Engineer: The target is a sulfurtransferase TusA family protein from Alphaproteobacteria: MGCARGQRSRTIYWNIVPVSSAEIPPTVSVVTLDITDDVCPMTFVRTRIELDRLPADGVLVVLLADGEPLENVPRSAAELGYRVDPPEPHPPGSGIWRITIRHHPQATSGG

The starting minibinder is: GSERRRELRREFNKVFRKIKKYAKKMKRLAKDAKGIDPERAKELEELGRRMEKSLEFFKDYFNSVSSERLLRLVLKQILYAERFFRRRMEELV

This is the structural model for those sequences.
Amino acid sequence: MGCARGQRSRTIYWNIVPVSSAEIPPTVSVVTLDITDDVCPMTFVRTRIELDRLPADGVLVVLLADGEPLENVPRSAAELGYRVDPPEPHPPGSGIWRITIRHHPQATSGG
Amino acid sequence: GSERRRELRREFNKVFRKIKKYAKKMKRLAKDAKGIDPERAKELEELGRRMEKSLEFFKDYFNSVSSERLLRLVLKQILYAERFFRRRMEELV
């Protein structure tokens, strides 16, 4: 059984709608959390804290070890209502994986 | 506001001290087990190390947050960690 049972700085948002051609589109903020050196319970703790900070248009990238973190972190984030992309090796054979997490576009947070 | 934040800080400190006490207990029990059950001694040492690394994180994070909302989140997380460590300690002891 794993550590958790059953079982995520420059965001530029313009309200500039100039009549000129000098528009600057919003940029997505990306935060990277490296928990490859963490073990339970800190893998879950750190991820949960970063997910709470995640802006509506933000992206959280989590680097984590194979094994229990790779099982628990994506599942726990999805259970909280976040959109989680399939894990990707980072790189293959390293034992390190990359998880990308966003707010679900249409999800209603359950708290 | 500021009174609620003080309450949250007091509760955090209580849990922080509990985990610190567990870590000291793990260290003592590991020392006692070394000559008798080396595998158990290693498990106790490792759990104590995890507790200490968690305390370092919580101390730093707690000192960096000031809003009531973030203090509530930090308190929830250290309570989760305390329950995890208590269960693991009880399994080993």
């Amino acid at each position: 059984m794993g550590c958790a049972r059953g079982q995520r700085s420059r965001t530029i948002y313009w309200n500039i709608v100039p009549v000129s051609s000098a528009e600057i589109p919003p940029t997505v903020s990306v935060v990277t959390l490296d928990i490859t050196d963490d073990v339970c319970p800190m893998t879950f703790v750190r991820t949960r804290i970063e997910l709470d900070r995640l802006p509506a248009d933000g992206v959280l990238v989590v680097l984590l070890a194979d094994g229990e973190p790779l099982e628990n972190v994506p599942r726990s984030a999805a259970e909280l209502g976040y959109r989680v992309d399939p894990p990707e090796p980072h790189p293959p054979g390293s034992g390190i994986w990359r998880i990308t997490i966003r707010h679900h576009p249409q999800a209603t947070s359950g708290g | 506001g500021s009174e609620r934040r003080r309450e949250l800080r007091r509760e955090f400190n209580k849990v922080f001290r509990k985990i610190k006490k567990y870590a000291k207990k793990m260290k003592r029990l590991a020392k006692d087990a070394k000559g008798i059950d080396p595998e158990r001694a290693k498990e106790l040492e490792e759990l104590g190390r995890r507790m200490e690394k968690s305390l370092e994180f919580f101390k730093d994070y707690f000192n960096s947050v000031s809003s009531e909302r973030l203090l509530r989140l930090v308190l929830k997380q250290i309570l989760y960690a305390e329950r995890f460590f208590r269960r693991r300690m009880e399994e080993l002891v």

Analyst: Nothing here is measured; every structure and every effect on binding is a model's prediction.

Engineer: Could you tell me whether K76→E/L79→R in the binder tends to improve or spoil binding?

Analyst: It is predicted to improve it, so this candidate becomes the incumbent. Neither original residue has a steady target contact. E76 now forms a salt bridge with target R48, and binder Y80 gains a hydrogen bond to target N72, while R79 finds no lasting partner. The charge pairing may help, but the two mutations are not tested separately.

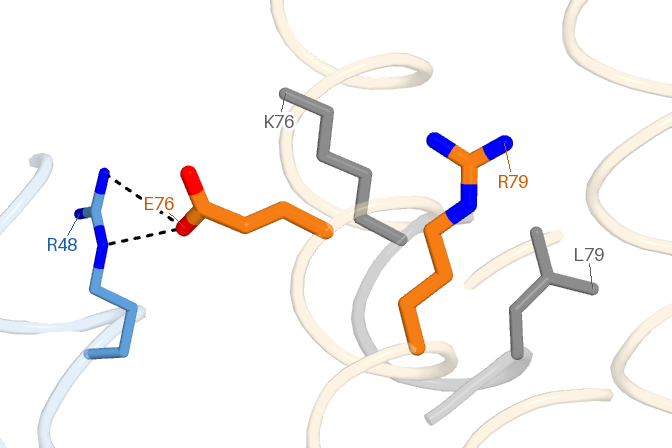
K76→E/L79→R near target R48, with old side chains in gray, new ones in orange and target residues in blue. Only one of the repeated predictions is pictured each time, with dashes for its possible hydrogen bonds; some don't hold up in repeat predictions, and the text doesn't count them.

Engineer: Good or bad for binding: R50→V/F58→Y?

Analyst: Very bad, by prediction, and the incumbent stays. Binder R50 lies against target V39, hydrogen-bonds to the C40 backbone and pairs with E68, while binder F58 covers target V45. Valine cannot make those polar contacts, and tyrosine adds a hydroxyl beside a nonpolar patch. Either could hurt, but the candidate cannot be placed reliably on the target.

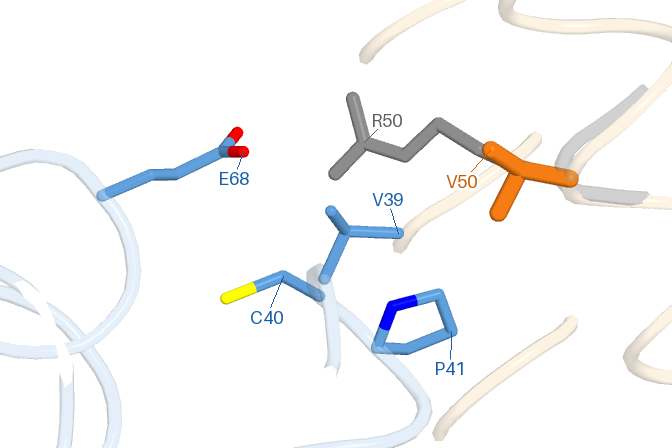
R50→V laid onto the earlier pose, with target V39, C40, P41 and E68.

Engineer: Is Q77→Y an upgrade over the incumbent?

Analyst: No, it's a large predicted downgrade. Y77 keeps glutamine's contacts with target V45 and R48, adding I49 and a hydrogen bond to D52. However, binder R69 loses its salt bridge to that D52, and binder F57 and L73 lose target R46 and R48, respectively. The bulky ring seems to gain contacts at its neighbors' expense.

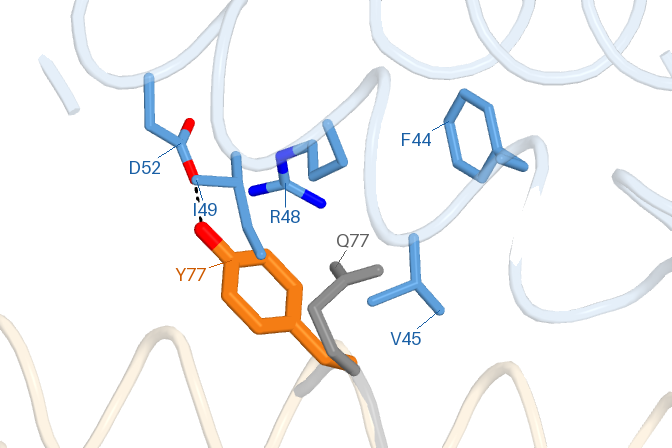
Q77→Y with target V45, R48, I49 and D52.

Engineer: Can I order Y80→D without worrying about losing binding?

Analyst: No, predicted binding drops sharply. Binder Y80 rests on target P41, F44 and V45 and hydrogen-bonds to N72. With aspartate, no dependable bound arrangement emerges. A short, charged side chain is probably a poor cover for that hydrophobic surface.

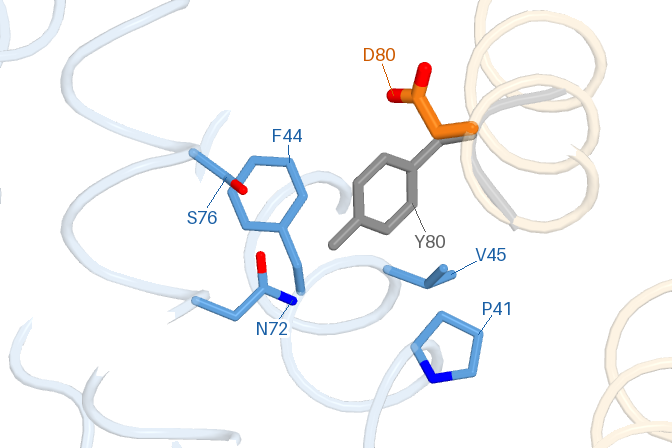
Y80→D laid onto the earlier pose, with target P41, F44, V45 and N72.

Engineer: How would you describe the impact of F57→N on binding?

Analyst: Negative, the prediction says. Binder F57 spans target M42, V45, R46 and I49, whereas the small, polar asparagine reaches only M42. The binder shifts, losing its salt bridges to target R48 and E68 and its hydrogen bond to N72. The ring may help seat the whole interface.

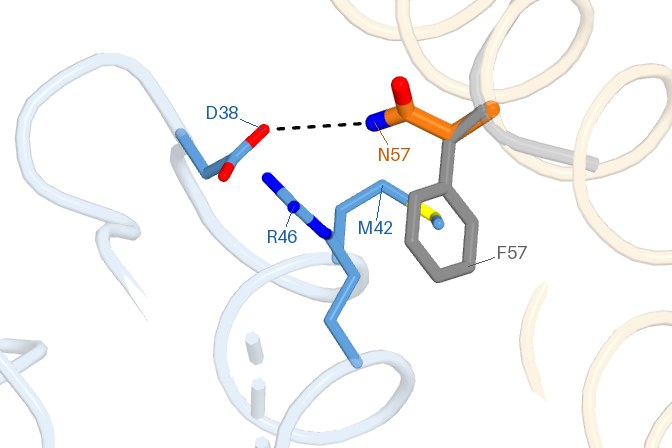
F57→N with target D38, M42 and R46, the old binder laid onto the new pose.

Engineer: Does F57→Y/L70→F tend to improve or spoil binding?

Analyst: It is expected to improve it, and both mutations carry forward. Y57 keeps target M42 and R46, gives up V45 and I49, and adds a hydrogen bond to R46. Binder L70 only grazes target D52, but F70 lies against I49 and R53. Binder K53 also pairs with target D38, although the links to target E68, R48 and N72 disappear. The new hydrogen bond and the larger side chain at 70 are both plausible contributors.

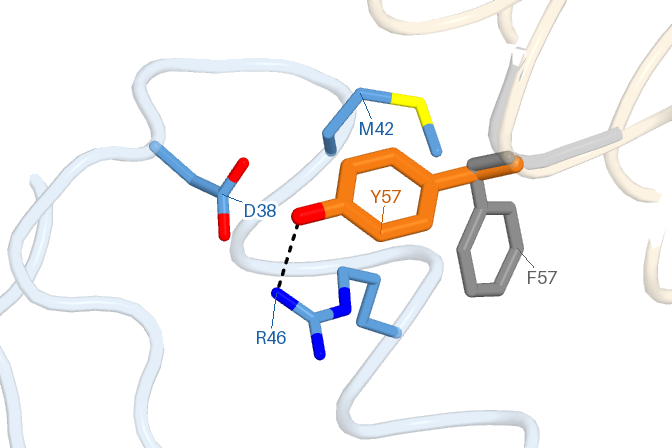
F57→Y with target D38, M42 and R46, the old binder laid onto the new pose.

Engineer: Is F58→Y/Y80→N good or bad for binding?

Analyst: Very bad, as modelled. In the incumbent, F58 covers target M42 and V45, and Y80 meets target M1, P41, F44 and V45 while hydrogen-bonding to the C3 backbone. The candidate has no trustworthy placement. Both mutations make hydrophobic contacts more polar, so either could be responsible.

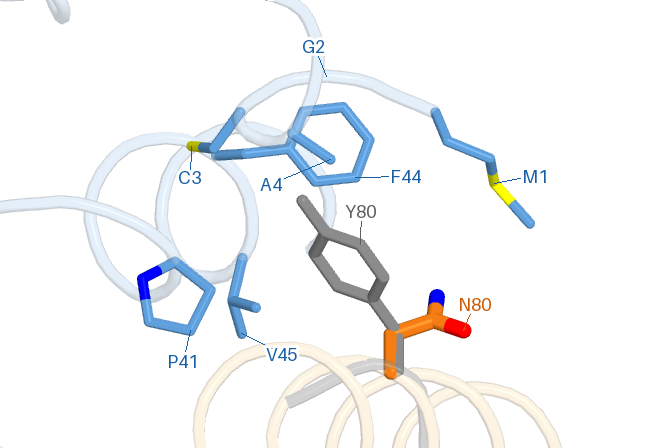
Y80→N laid onto the earlier pose, with target M1, C3, P41, F44 and V45.

Engineer: Would L73→Q be an upgrade over the incumbent?

Analyst: No, it's a predicted downgrade. Binder L73 touches target R48, I49 and D52, and glutamine retains only D52. Leucine probably suits the site because I49 and the carbon stretch of R48 offer nonpolar surface despite the surrounding charges.

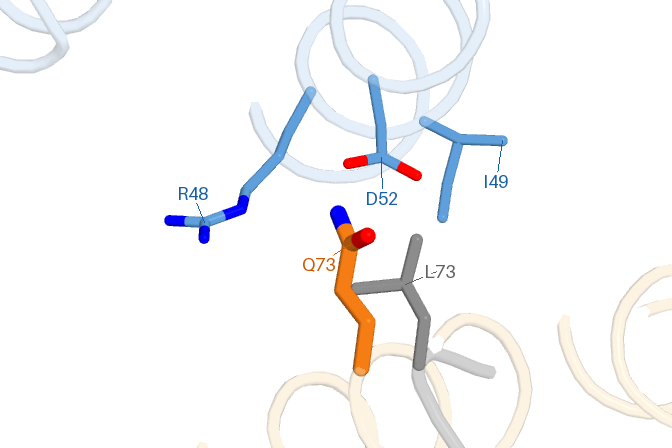
L73→Q with target R48, I49 and D52.

Engineer: Can I order Q77→L without fear of losing binding?

Analyst: Yes, binding is predicted to improve, making this the new incumbent. L77 keeps glutamine's contacts with target V45 and R48 and adds I49. Leucine apparently supplies hydrophobic surface at a size that fits, without the disruption seen with tyrosine.

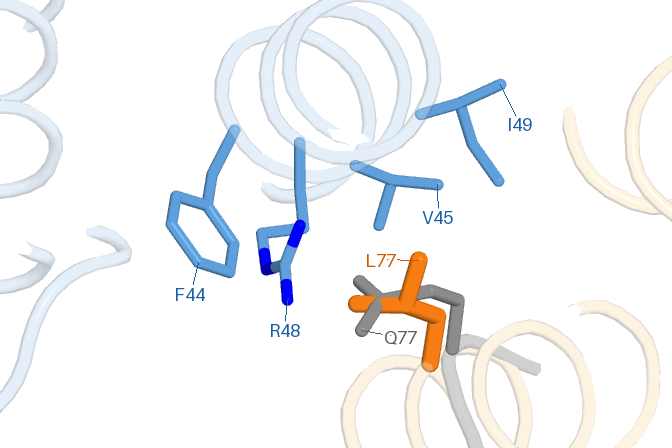
Q77→L with target F44, V45, R48 and I49.

Engineer: What impact does F70→Y have on binding?

Analyst: Negligible, by prediction, so F70 stays. Both rings rest on target I49, and tyrosine adds a hydrogen bond to target R53. Such a bond may do little more than replace bonds to water.

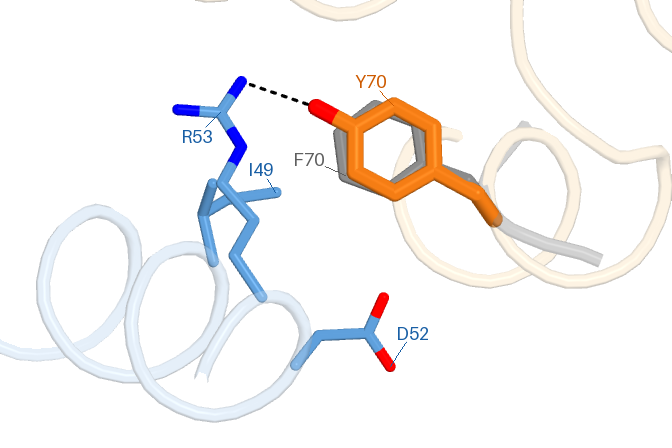
F70→Y with target I49, D52 and R53.

Engineer: Could you say whether Y57→F/F58→A tends to improve or spoil binding?

Analyst: It is predicted to spoil it badly. Binder position 57 keeps target M42 but loses R46, hydrogen bond included. Alanine at 58 gives up target M42 and V45. Since F57 serves in earlier incumbents, I suspect the missing ring at 58, though this pair cannot establish that.

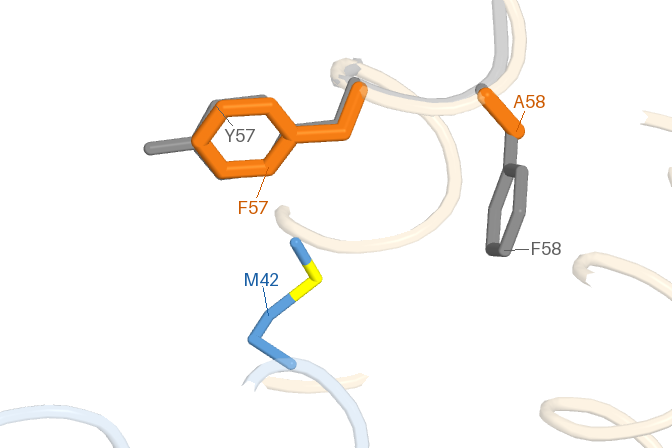
Y57→F/F58→A with target M42, the old binder laid onto the new pose.

Engineer: Good or bad for binding: S54→E/F58→Y?

Analyst: Very bad, as computed. Binder position 54 still touches target M42, and 58 still touches M42 and V45. Yet binder Y57 loses its hydrogen bond to target R46, and binder Y80 loses target V45. Extra bulk and polarity around M42 may unsettle the neighbors.

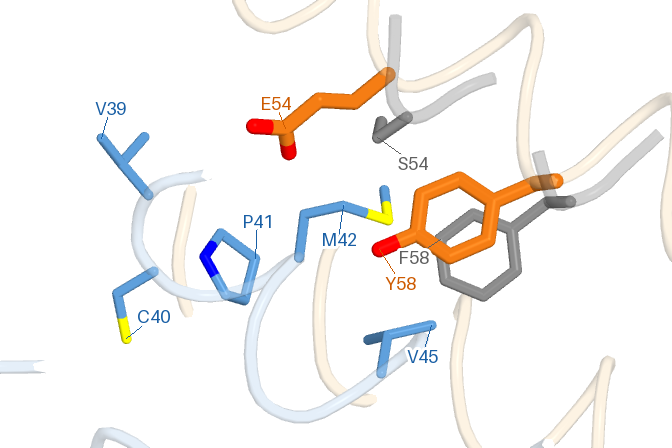
S54→E/F58→Y with target P41, M42 and V45.

Engineer: Is Y57→V/L77→E an upgrade over the incumbent?

Analyst: No, a downgrade is predicted. V57 touches target M42 and R46 but cannot make tyrosine's hydrogen bond. E77 keeps target V45 and I49 and forms salt bridges with R5 and R48. Binder Y61 and E76 gain polar links to target E50 and R48, respectively, and binder Y80 trades target F44 for R5. Those additions apparently fail to offset a lost ring, a charge beside hydrophobic residues, or both.

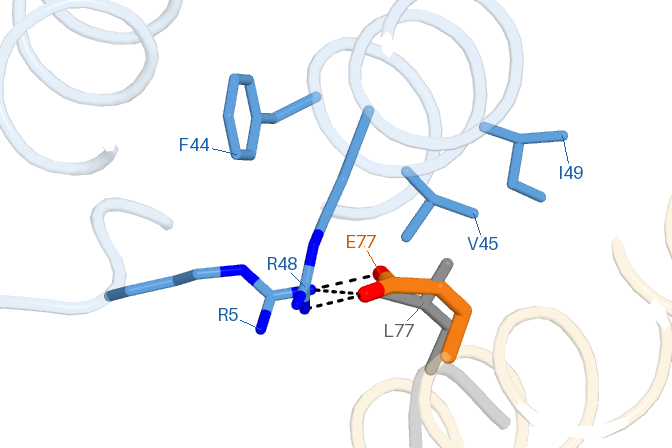
L77→E with target R5, V45, R48 and I49.

Engineer: Can I order Y80→W/A81→S without worrying about binding?

Analyst: Yes, predicted binding holds steady, and the incumbent remains. W80 keeps target P41, F44 and V45 and lies against M1 and C3, without tyrosine's hydrogen bond to the C3 backbone. Binder position 81 only brushes the target either way. This suggests that aromatic coverage matters more at 80 than the hydroxyl does.

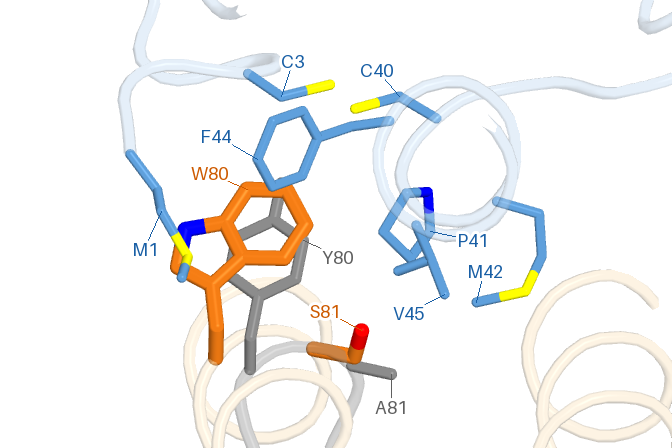
Y80→W/A81→S with target M1, C3, P41, F44 and V45.

Engineer: How would you describe the impact of R50→I/F58→I?

Analyst: Negative, according to the prediction. I50 still meets target V39, but I58 keeps only target M42 and loses V45. Binder R88 gains a salt bridge with target E68, without rescuing the candidate. Isoleucine may lack the reach needed at 58, though the mutation at 50 could contribute.

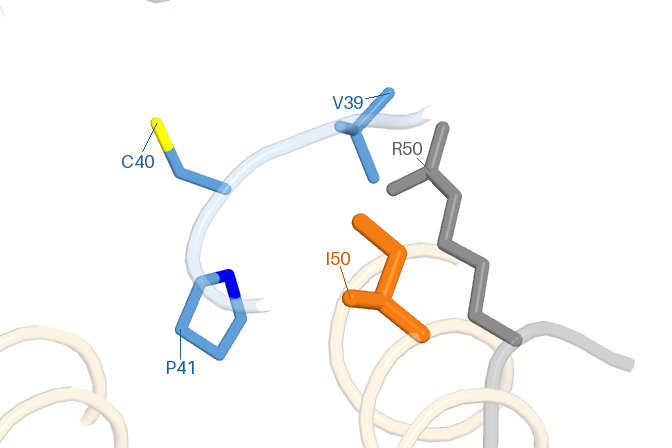
R50→I with target V39, C40 and P41.

Engineer: Does F58→L/I78→L tend to improve binding or spoil it?

Analyst: It is expected to spoil it. L58 holds target V45 but loses M42, and the binder shifts. Binder position 78 has no lasting target contact before or after. Like isoleucine, leucine seems unable to span the patch that phenylalanine covers, although an indirect effect from 78 is possible.

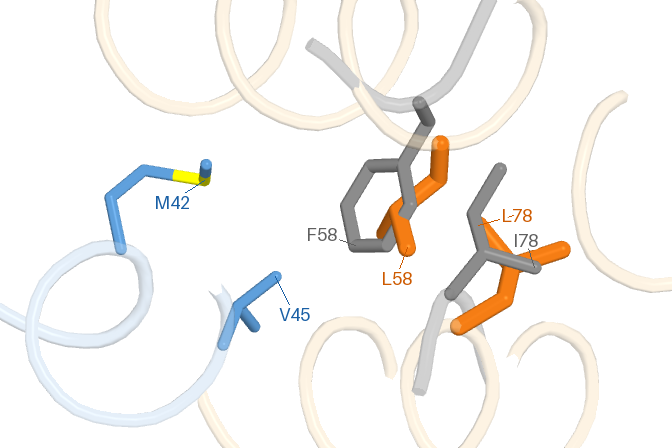
F58→L/I78→L with target M42 and V45.

Engineer: Is Y61→I/L77→R good or bad for binding?

Analyst: Very bad, by prediction. Binder position 61 still touches target I49. R77 retains target V45, R48 and I49 but puts a positive charge close to R48. Binder Y57 gains target I49 and loses its hydrogen bond to R46. Repulsion is a plausible cause, though it is not separated from the loss of the ring at 61.

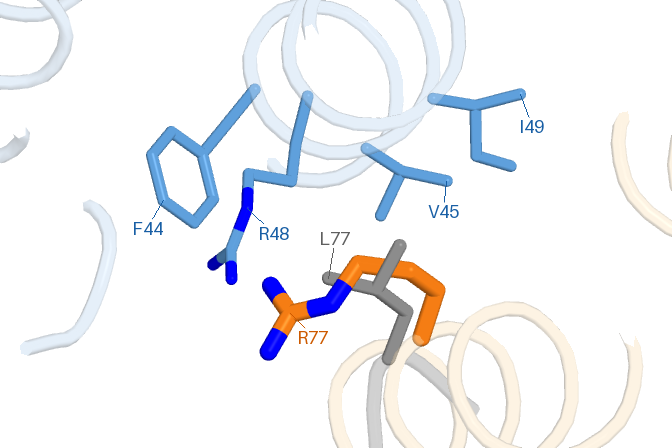
L77→R with target F44, V45, R48 and I49.

Engineer: Is F58→W/L77→I an upgrade over the incumbent?

Analyst: No, it's a steep predicted downgrade. W58 keeps target V45 but loses M42, while I77 keeps target V45 and R48 but loses I49. Binder Y57 also loses its hydrogen bond to target R46, and binder Y80 loses target V45. Both replacements are hydrophobic, so shape is the likelier problem.

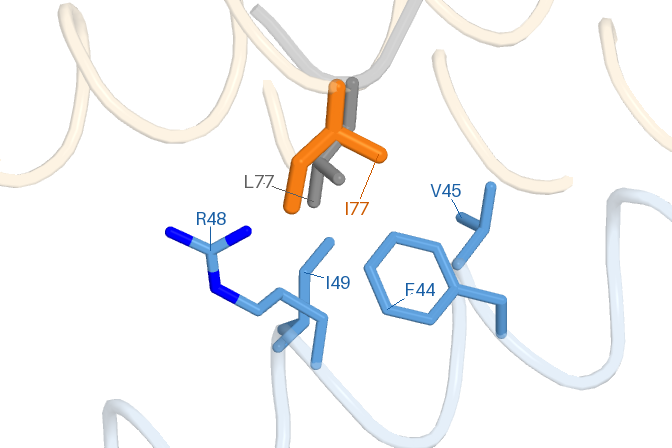
L77→I with target F44, V45, R48 and I49.

Engineer: Which design is best overall?

Analyst: The incumbent carrying F57→Y/L70→F/K76→E/Q77→L/L79→R. Its predicted binding is far better than the starting design's, and its interface is modelled with confidence.

Its sequence is: GSERRRELRREFNKVFRKIKKYAKKMKRLAKDAKGIDPERAKELEELGRRMEKSLEYFKDYFNSVSSERFLRLVLELIRYAERFFRRRMEELV

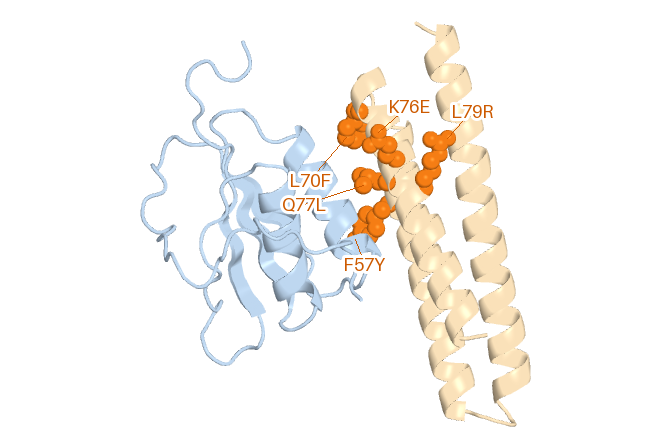
The final complex, with the target pale blue, the binder pale orange and side chains that differ from the start as orange spheres.

Engineer: What does this target want from a binder?

Analyst: The predictions favor closely fitted hydrophobic cover over target P41, M42, F44, V45 and I49, supplied by the binder's second and third helices. On the second, they favor an aromatic ring at 57, where tyrosine hydrogen-bonds to target R46, and phenylalanine at 58, spanning target M42 and V45. Every candidate replacing F58 fares worse, though each carries another mutation too. On the third, they favor leucine at 73 and 77, phenylalanine or tyrosine at 70, and tyrosine or tryptophan at 80. Binder F84 and F85 also cover target P41, but neither is varied.

Around that core, binder K53 and R69 pair with target D38 and D52, yet extra salt bridges or hydrogen bonds do not reliably improve predicted binding. The predictions argue against small polar residues at binder positions 57 and 80, glutamine at 73, and tyrosine at 77. Less directly, they also argue against changing the side chain's shape at 58 or bringing a positive charge close to target R48.